# Substitutions in a nanobody against a DUF2642 protein

The target is a DUF2642 domain-containing protein from Paenibacillaceae.

Target sequence: MNFSQALAAFIGRKIEAFLTNQFVQGTLLGVGDGFFTVQVPNPSYTSPTIQVTVFIQNVEFVRILAA

Starting nanobody, numbered sequentially along the chain: EVQLVESGGGLVQPGGSLRLSCAASGRIFNLIYMAWYRQAPGKGRELVAGISSSGSTNYADSVKGRFTISRDNAKNTLYLQMNSLRPEDTAVYYCVALVIYRGPDPKIPVELRLYWGQGTLVTVSS

This is the structural model for those sequences.
Amino acid sequence: MNFSQALAAFIGRKIEAFLTNQFVQGTLLGVGDGFFTVQVPNPSYTSPTIQVTVFIQNVEFVRILAA
Amino acid sequence: EVQLVESGGGLVQPGGSLRLSCAASGRIFNLIYMAWYRQAPGKGRELVAGISSSGSTNYADSVKGRFTISRDNAKNTLYLQMNSLRPEDTAVYYCVALVIYRGPDPKIPVELRLYWGQGTLVTVSS
Repeated sequence: MNFSQALAAFIGRKIEAFLTNQFVQGTLLGVGDGFFTVQVPNPSYTSPTIQVTVFIQNVEFVRILAA
Repeated sequence: EVQLVESGGGLVQPGGSLRLSCAASGRIFNLIYMAWYRQAPGKGRELVAGISSSGSTNYADSVKGRFTISRDNAKNTLYLQMNSLRPEDTAVYYCVALVIYRGPDPKIPVELRLYWGQGTLVTVSS
């Protein structure tokens, strides 16, 4: 079970992704080959959320928050 | 903590072979996946090959048929046999381990953590 397969069990959960240079927090939308996507609240009034793509080579760890 | 120490890199001519090793130590009870990544000069890191705790393997298309990943569970050591080496295989090769931290209490967050070795250099040049 690789990183994407392990993370797929948590689709729909709120997660925190700790990257080399940045931090991404939101709802796990999906996983792909070498990446995953996160729905992040957008402070803009014109779009309530944005989708952020996270590449696994940049990840130090992912915390899956309690439901 | 998990520590990873790579070895086996070096200079080799095109068509040659090398075998990389990665010794894993520390809190390895929940180690669920190990892999080799590589980073060529001026490029990002890319997956080369991975192996799960059950022995399932995956390979990048560029190395299929030439590279073989394997794991000695008794020694907690990951191997990469690299045959038919090409100049484009020149890179720093990194060992990577994936660990899951999960307790019985669902109120405590689950962590998926990646540990990276320091890398071993492979140079393929005539």

All structures and outcomes here are model predictions, not experimental results.

## K107S

Q: Binder Lys107, in CDR3, only grazes target Ala66. Can I order K107S without expecting to lose binding?

A: Yes, predicted binding holds steady. Serine also grazes Ala66, suggesting that the lysine side chain adds little. Binder Ser52 loses its hydrogen bond to target Met1 at no evident cost. The starting design remains the incumbent, the best so far.

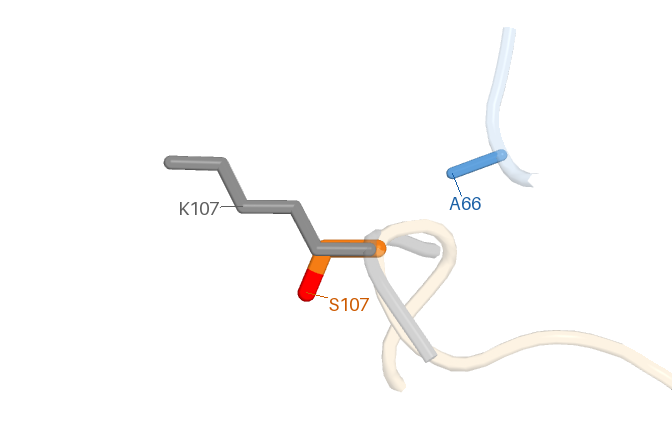
K107S near target Ala66, with the old side chain gray, the new one orange and the target blue. The close-ups each come from a single predicted structure, whose polar contacts are dashed; the discussion ignores those that don't recur across predictions.

## I108V

Q: Binder Ile108 has no lasting target contact. Is I108V predicted to improve on the incumbent?

A: No, they are roughly equal, and the incumbent stays. Valine makes no lasting contact either, which may be why it matters little. Binder Pro109 gains contact with target Leu65, while binder Ser52 again loses its hydrogen bond.

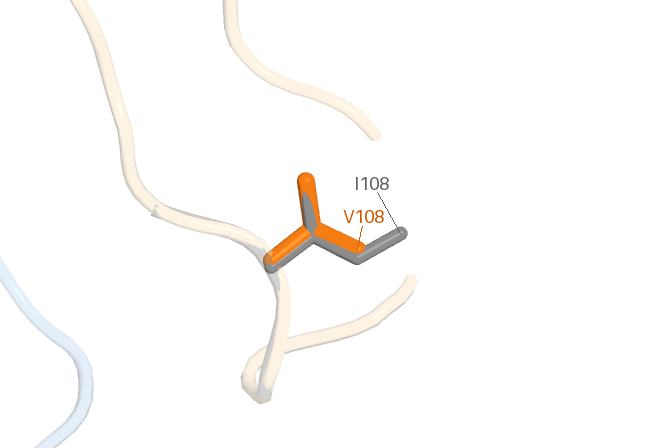
I108V, with no target residue close enough to draw.

## I32V/S52Y/P109Y

Q: Binder Ile32 brushes target Met1 and Ala6, Ser52 hydrogen-bonds to the backbone of target Met1, and Pro109 rests on target Arg63. Is I32V/S52Y/P109Y a better binder in the model?

A: No, it is predicted to be poorer and is dropped. Val32 has no stable contact, while Tyr52 touches target Met1 and Asn2 and hydrogen-bonds to Gln5. Tyr109 meets target Phe10 and bonds backbone to backbone with target Ile64, which loses contact with binder Leu112. These changes are mostly gains and do not explain the decline.

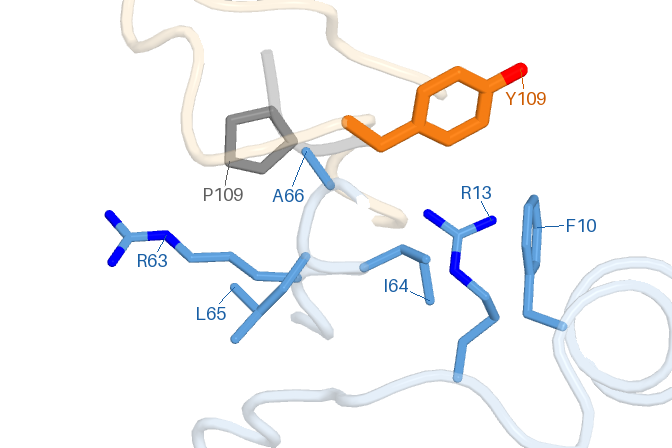
P109Y among target Phe10, Arg13, Arg63 and Ile64.

## K107F/L112W/L114Q

Q: Binder Lys107 grazes target Ala66, Leu112 nestles against target Ala6, Leu7 and Ile64, and Leu114 against target Phe3 and Val59. Is predicted binding lost with K107F/L112W/L114Q?

A: Yes, it declines sharply, and the mutant cannot be placed reliably on the target. Tryptophan may crowd one hydrophobic site while polar glutamine suits the other poorly, but the three substitutions cannot be separated.

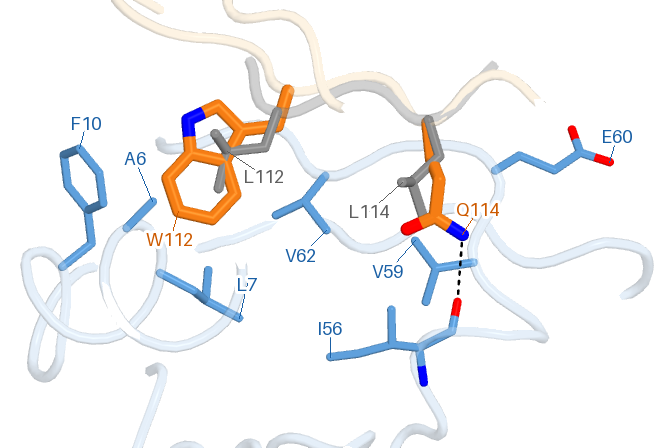
L112W/L114Q near target Ala6, Leu7, Val59 and Val62.

## Y33D/V110P/R113H

Q: Binder Tyr33 touches target Met1 and Asn2, Val110 shares a backbone hydrogen bond with target Ile64, and Arg113 lies on target Phe61. Can I order Y33D/V110P/R113H and expect to keep binding?

A: No, predicted binding drops steeply, with no dependable pose. Proline lacks a backbone NH and could disrupt pairing with the target's strand, though the other substitutions may contribute.

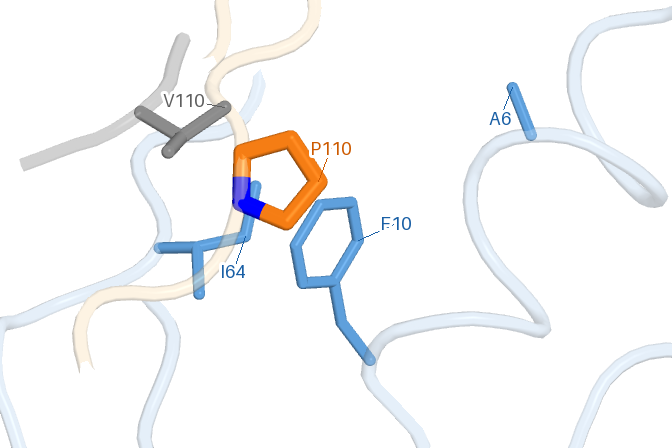
V110P laid onto the earlier design's pose, near target Ala6, Phe10 and Ile64.

## L98F

Q: Binder Leu98, in CDR3, touches Phe3 on a target helix. Is L98F predicted to be an improvement?

A: Yes, and it becomes the incumbent. Phe98 reaches target Asn2 and Ala6 as well as Phe3, so the larger ring probably covers the helix better. Binder Leu112 also gains target Phe3, and binder Trp116 hydrogen-bonds to the backbone of target Val59, while binder Ser52 loses its hold on target Met1.

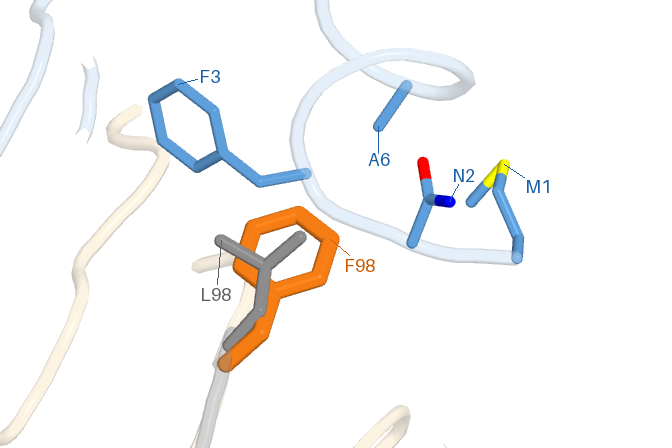
L98F beside target Met1, Asn2, Phe3 and Ala6.

## Y33F

Q: Binder Tyr33, in CDR1, now leans on target Asn2. Is the Y33F version expected to be the better binder?

A: No, it is modelled as poorer. Phe33 still touches Asn2, but binder Arg45 loses contact with target Gln57. The tyrosine hydroxyl seems to matter, although the contacts do not show why.

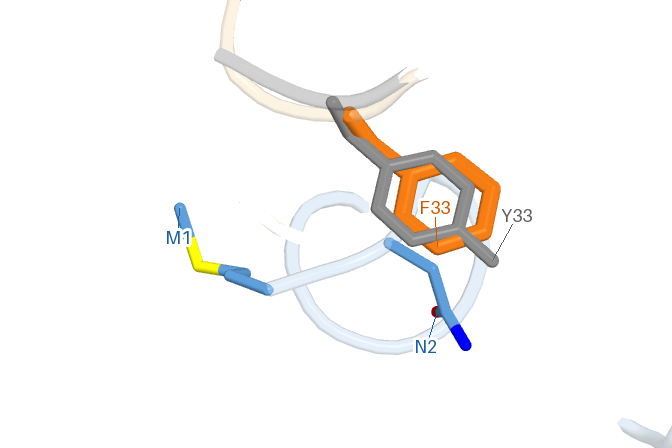
Y33F beside target Met1 and Asn2.

## S52I/L112Y/L114F

Q: Binder Ser52 skims target Met1, Leu112 contacts target Phe3, Ala6, Leu7 and Ile64, and Leu114 contacts target Phe3 and Val59. Does S52I/L112Y/L114F lose binding in the model?

A: Yes, predicted binding falls greatly, and no trustworthy pose emerges. Aromatic rings may be too bulky for the leucine sites, though no substitution is isolated here.

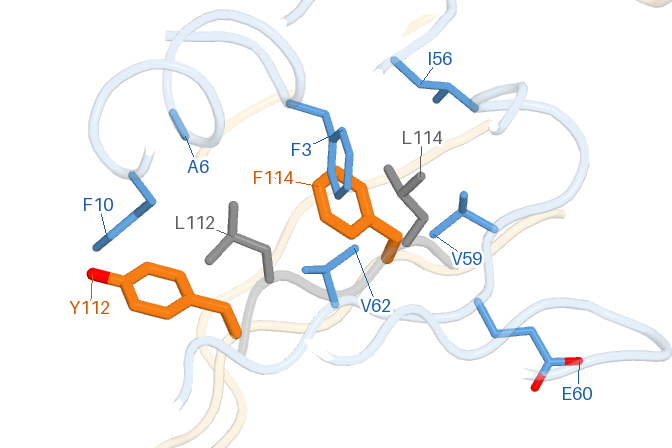
L112Y/L114F laid onto the earlier design's pose, near target Phe3, Ala6, Phe10 and Val59.

## L114S

Q: Binder Leu114 sits against target Phe3 and Val59, its backbone bonded to that of target Glu60. Is L114S safe to order?

A: No, binding is predicted to drop heavily, and the pose becomes uncertain. Serine could make the same backbone bond, so the likely loss is leucine's hydrophobic packing.

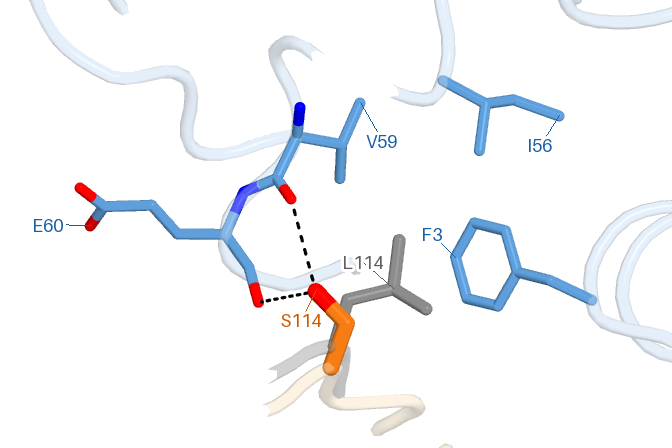
L114S near target Phe3, Ile56, Val59 and Glu60.

## F98W

Q: Binder Phe98 covers target Asn2, Phe3 and Ala6. Is F98W a predicted improvement on the incumbent?

A: No, it is a large step backward, without a reliable pose. Since phenylalanine outperforms leucine, the site seems to welcome a single ring but lack room for tryptophan's fused pair.

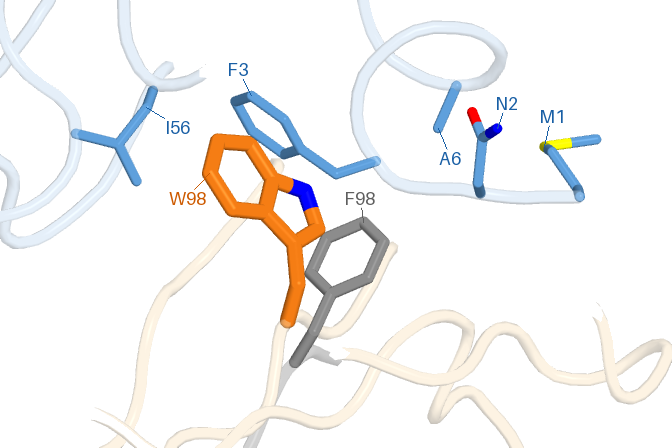
F98W near target Asn2, Phe3, Ala6 and Ile56.

## F98Y/R102T

Q: Binder Phe98 lies against target Asn2, Phe3 and Ala6, while Arg102 just reaches target Phe10. Is F98Y/R102T modelled as a better binder?

A: No, it is predicted to be far poorer, and its placement is unresolved. Burying a hydroxyl against the helix could be costly, but R102T may share the blame.

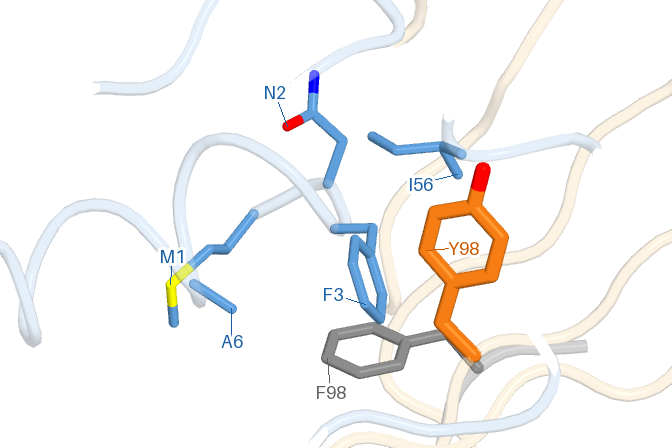
F98Y near target Asn2, Phe3, Ala6 and Ile56.

## N58E/I108V

Q: Neither Asn58, in the binder's CDR2, nor its Ile108 touches the target consistently. Is predicted binding lost with N58E/I108V?

A: No, it improves, and both substitutions join the incumbent. Glu58 hydrogen-bonds to target Asn2, while Val108 has no steady contact. I108V alone was neutral earlier, so the gain probably comes from the longer glutamate reaching the target's asparagine.

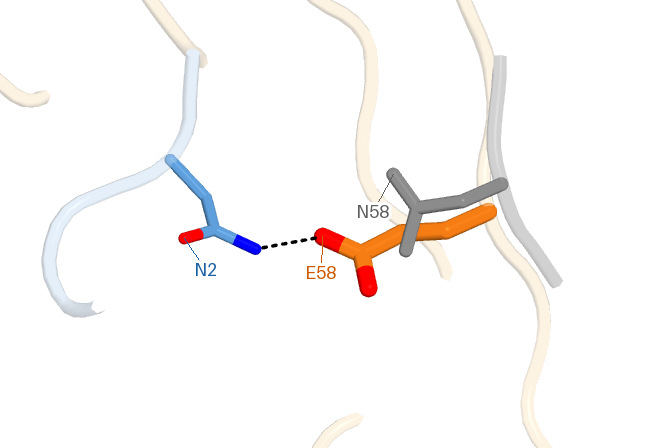
N58E beside target Asn2.

## R102Y/E111F/R113Y

Q: Binder Arg102 brushes target Phe10, Glu111 forms a salt bridge with target Arg63, and both Glu111 and Arg113 rest on target Phe61. Can I order R102Y/E111F/R113Y without expecting a loss?

A: No, predicted binding is far weaker. Tyr102 has no lasting contact, Phe111 touches target Phe61 and Arg63, and Tyr113 stays on Phe61. With that packing preserved, the missing salt bridge is a plausible cause, though it is not tested alone.

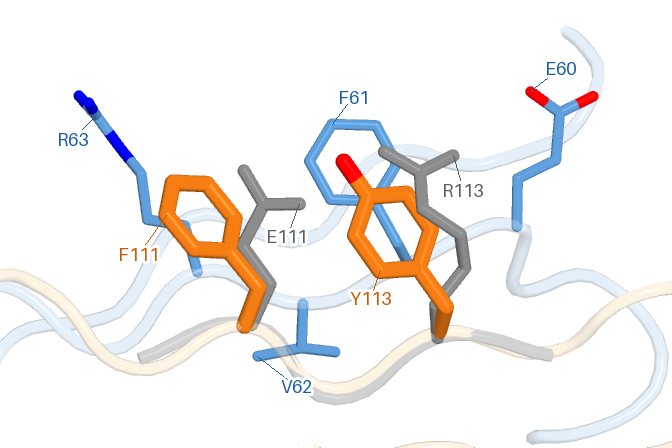
E111F/R113Y along target Glu60, Phe61, Val62 and Arg63.

## Y33N/P109R/E111L

Q: Binder Tyr33 contacts target Met1 and Asn2, Pro109 contacts target Arg63 and Leu65, and Glu111 pairs its charge with that arginine. Is Y33N/P109R/E111L predicted to be an improvement?

A: No, it is a major setback. Asn33 only skims target Met1, and Leu111 keeps its packing but loses the salt bridge. Arg109 touches target Phe10 and brings positive charge near target Arg13. Any of these could outweigh the new backbone bonds from binder Arg109 and Lys107 to target Ile64 and Ala66, respectively.

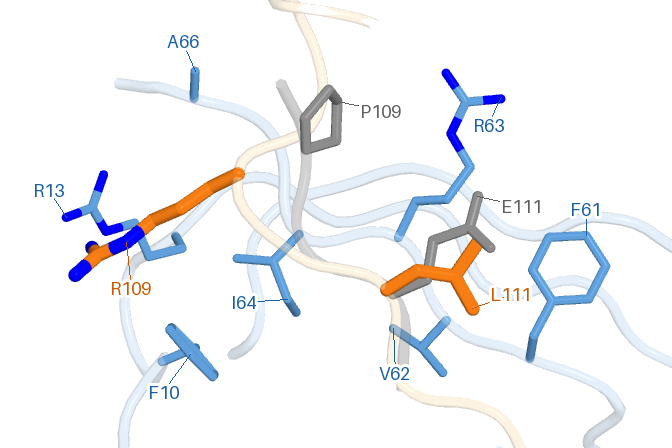
P109R/E111L near target Phe10, Arg13, Phe61 and Arg63.

## R113H

Q: Binder Arg113 lies on target Phe61. Is the R113H version expected to bind better?

A: No, they are predicted to be on par, so the incumbent stays. Histidine keeps the Phe61 contact, suggesting that arginine's length and charge are dispensable. The earlier Y33D/V110P/R113H loss therefore probably comes from its other substitutions.

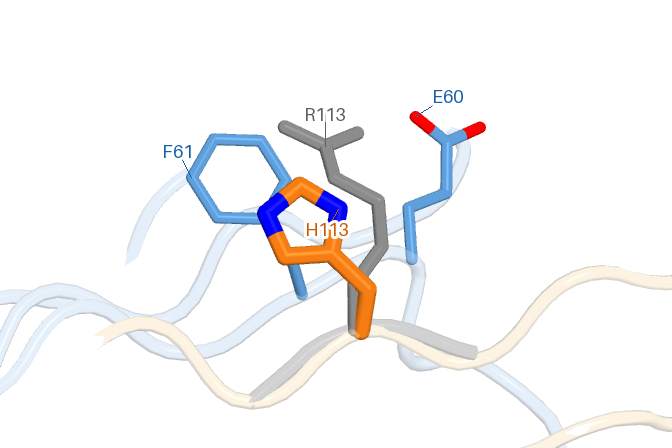
R113H beside target Glu60 and Phe61.

## Y33M/I100L

Q: Binder Tyr33 rests on target Met1 and Asn2, and Ile100 lightly touches target Met1 and Ala6. Is binding expected to suffer with Y33M/I100L?

A: Yes, the predicted decline is large. Met33 contacts target Asn2 and Phe3, and Leu100 has no stable contact. Binder Phe98 loses target Asn2 and Ala6, and binder Trp116 loses its bond to target Val59. Together the substitutions seem to undo much of what L98F gained.

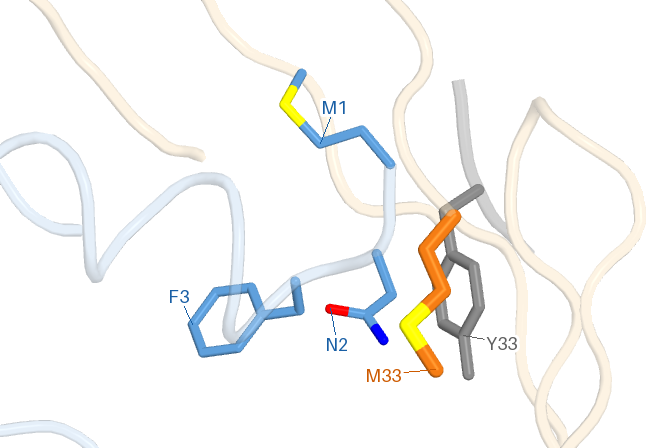
Y33M beside target Met1, Asn2 and Phe3.

## L112Y

Q: Binder Leu112 sits among target Phe3, Ala6, Leu7, Phe10 and Ile64, with a backbone bond to target Val62. Can I order L112Y and expect binding to hold?

A: No, predicted binding drops sharply, leaving no convincing pose. This hydrophobic pocket probably cannot accommodate a large ring, which also fits the earlier mutants carrying tryptophan or tyrosine here.

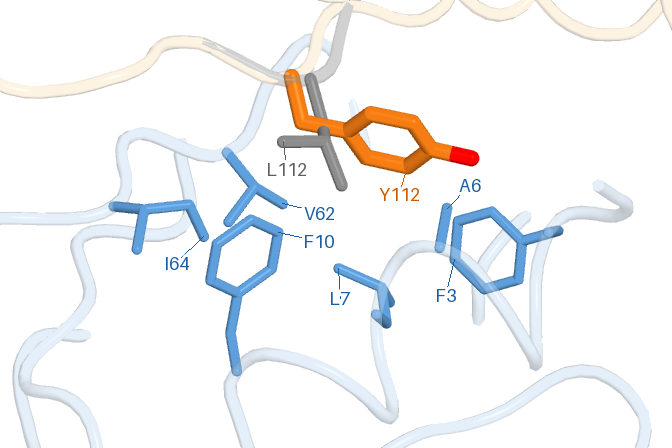
L112Y among target Phe3, Ala6, Leu7, Phe10 and Ile64.

## S54G/P104R

Q: Binder Ser54 and Pro104 make no persistent target contact. Is S54G/P104R predicted to improve on the incumbent?

A: No, it is roughly equal and is not kept. Neither new residue engages the target, which likely explains the tolerance.

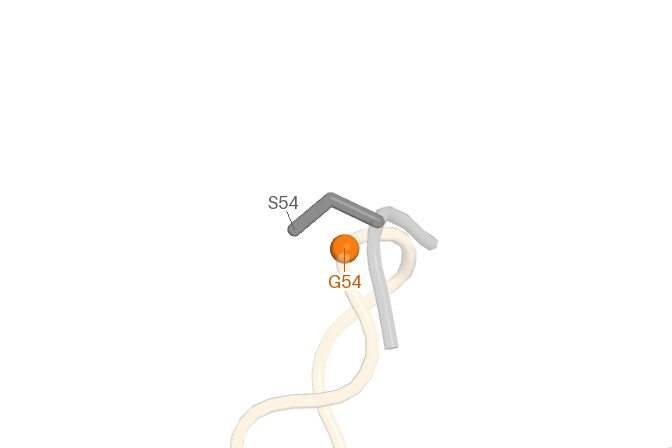
S54G, with no target residue near enough to show.

## L31I/P109E/R113H

Q: Binder Leu31 has no steady target contact, Pro109 touches target Arg63 and Leu65, and Arg113 touches target Phe61. Is L31I/P109E/R113H a better binder in the model?

A: Yes, it is predicted to be better and becomes the incumbent. Ile31 remains unengaged and His113 keeps target Phe61. Glu109 forms a salt bridge with target Arg13 and a backbone bond with target Ile64. Binder Lys107 bonds to the backbone of target Ala66 and binder Val108 meets target Arg63, though binder Leu112 loses Ile64.

The same backbone bonds appear in the poorer Tyr109 and Arg109 mutants, so the charge match may be what distinguishes glutamate. That remains an inference, since all three mutants carry other substitutions.

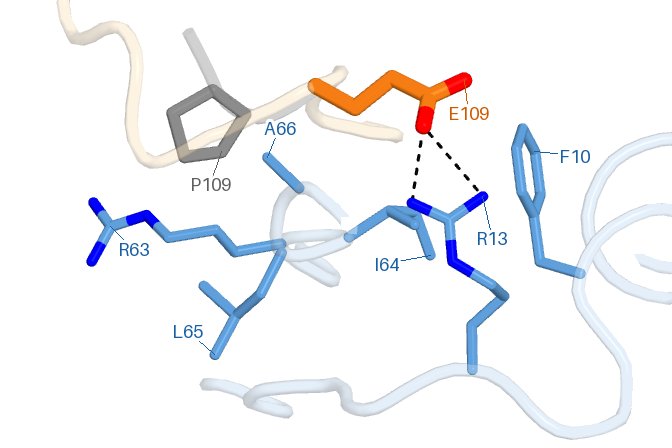
P109E among target Phe10, Arg13, Arg63 and Ile64.

## The overall best design

The best design carries L31I/N58E/L98F/I108V/P109E/R113H. It is predicted to bind far better than the start, and its interface is modelled with confidence.

Final sequence: EVQLVESGGGLVQPGGSLRLSCAASGRIFNIIYMAWYRQAPGKGRELVAGISSSGSTEYADSVKGRFTISRDNAKNTLYLQMNSLRPEDTAVYYCVAFVIYRGPDPKVEVELHLYWGQGTLVTVSS

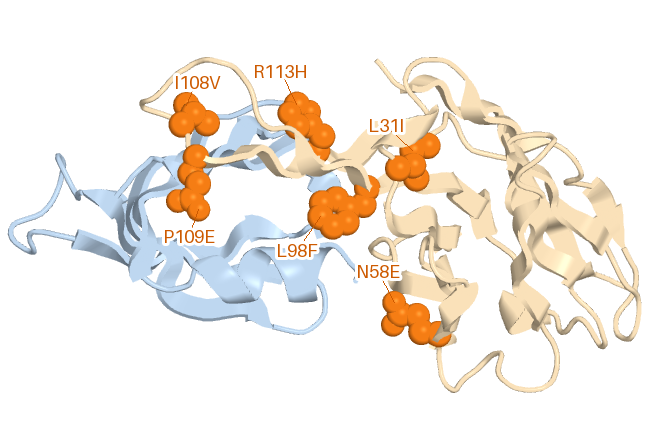
The final complex, with the target pale blue, the binder pale orange and the side chains that differ from the start as orange spheres.

## What this target wants from a binder

The predictions favor a CDR3 that pairs its backbone with the target from Glu60 to Ala66, through binder positions 107, 109, 110, 112 and 114. Closely fitting hydrophobic side chains anchor it: binder Leu112 between the target's helix and strand, Leu114 against target Phe3 and Val59, and Phe98 on the helix.

Around that core, they favor binder glutamates at 109 and 111, facing target Arg13 and Arg63, and at 58, reaching target Asn2. Tyrosine fares best at binder position 33, while 113 accepts arginine or histidine against target Phe61.

Single substitutions in the binder argue against tryptophan at 98, tyrosine at 112, serine at 114 and phenylalanine at 33. Combined mutants suggest, less certainly, avoiding proline at 110, tyrosine at 98, positive charge at 109 and loss of the acid at 111.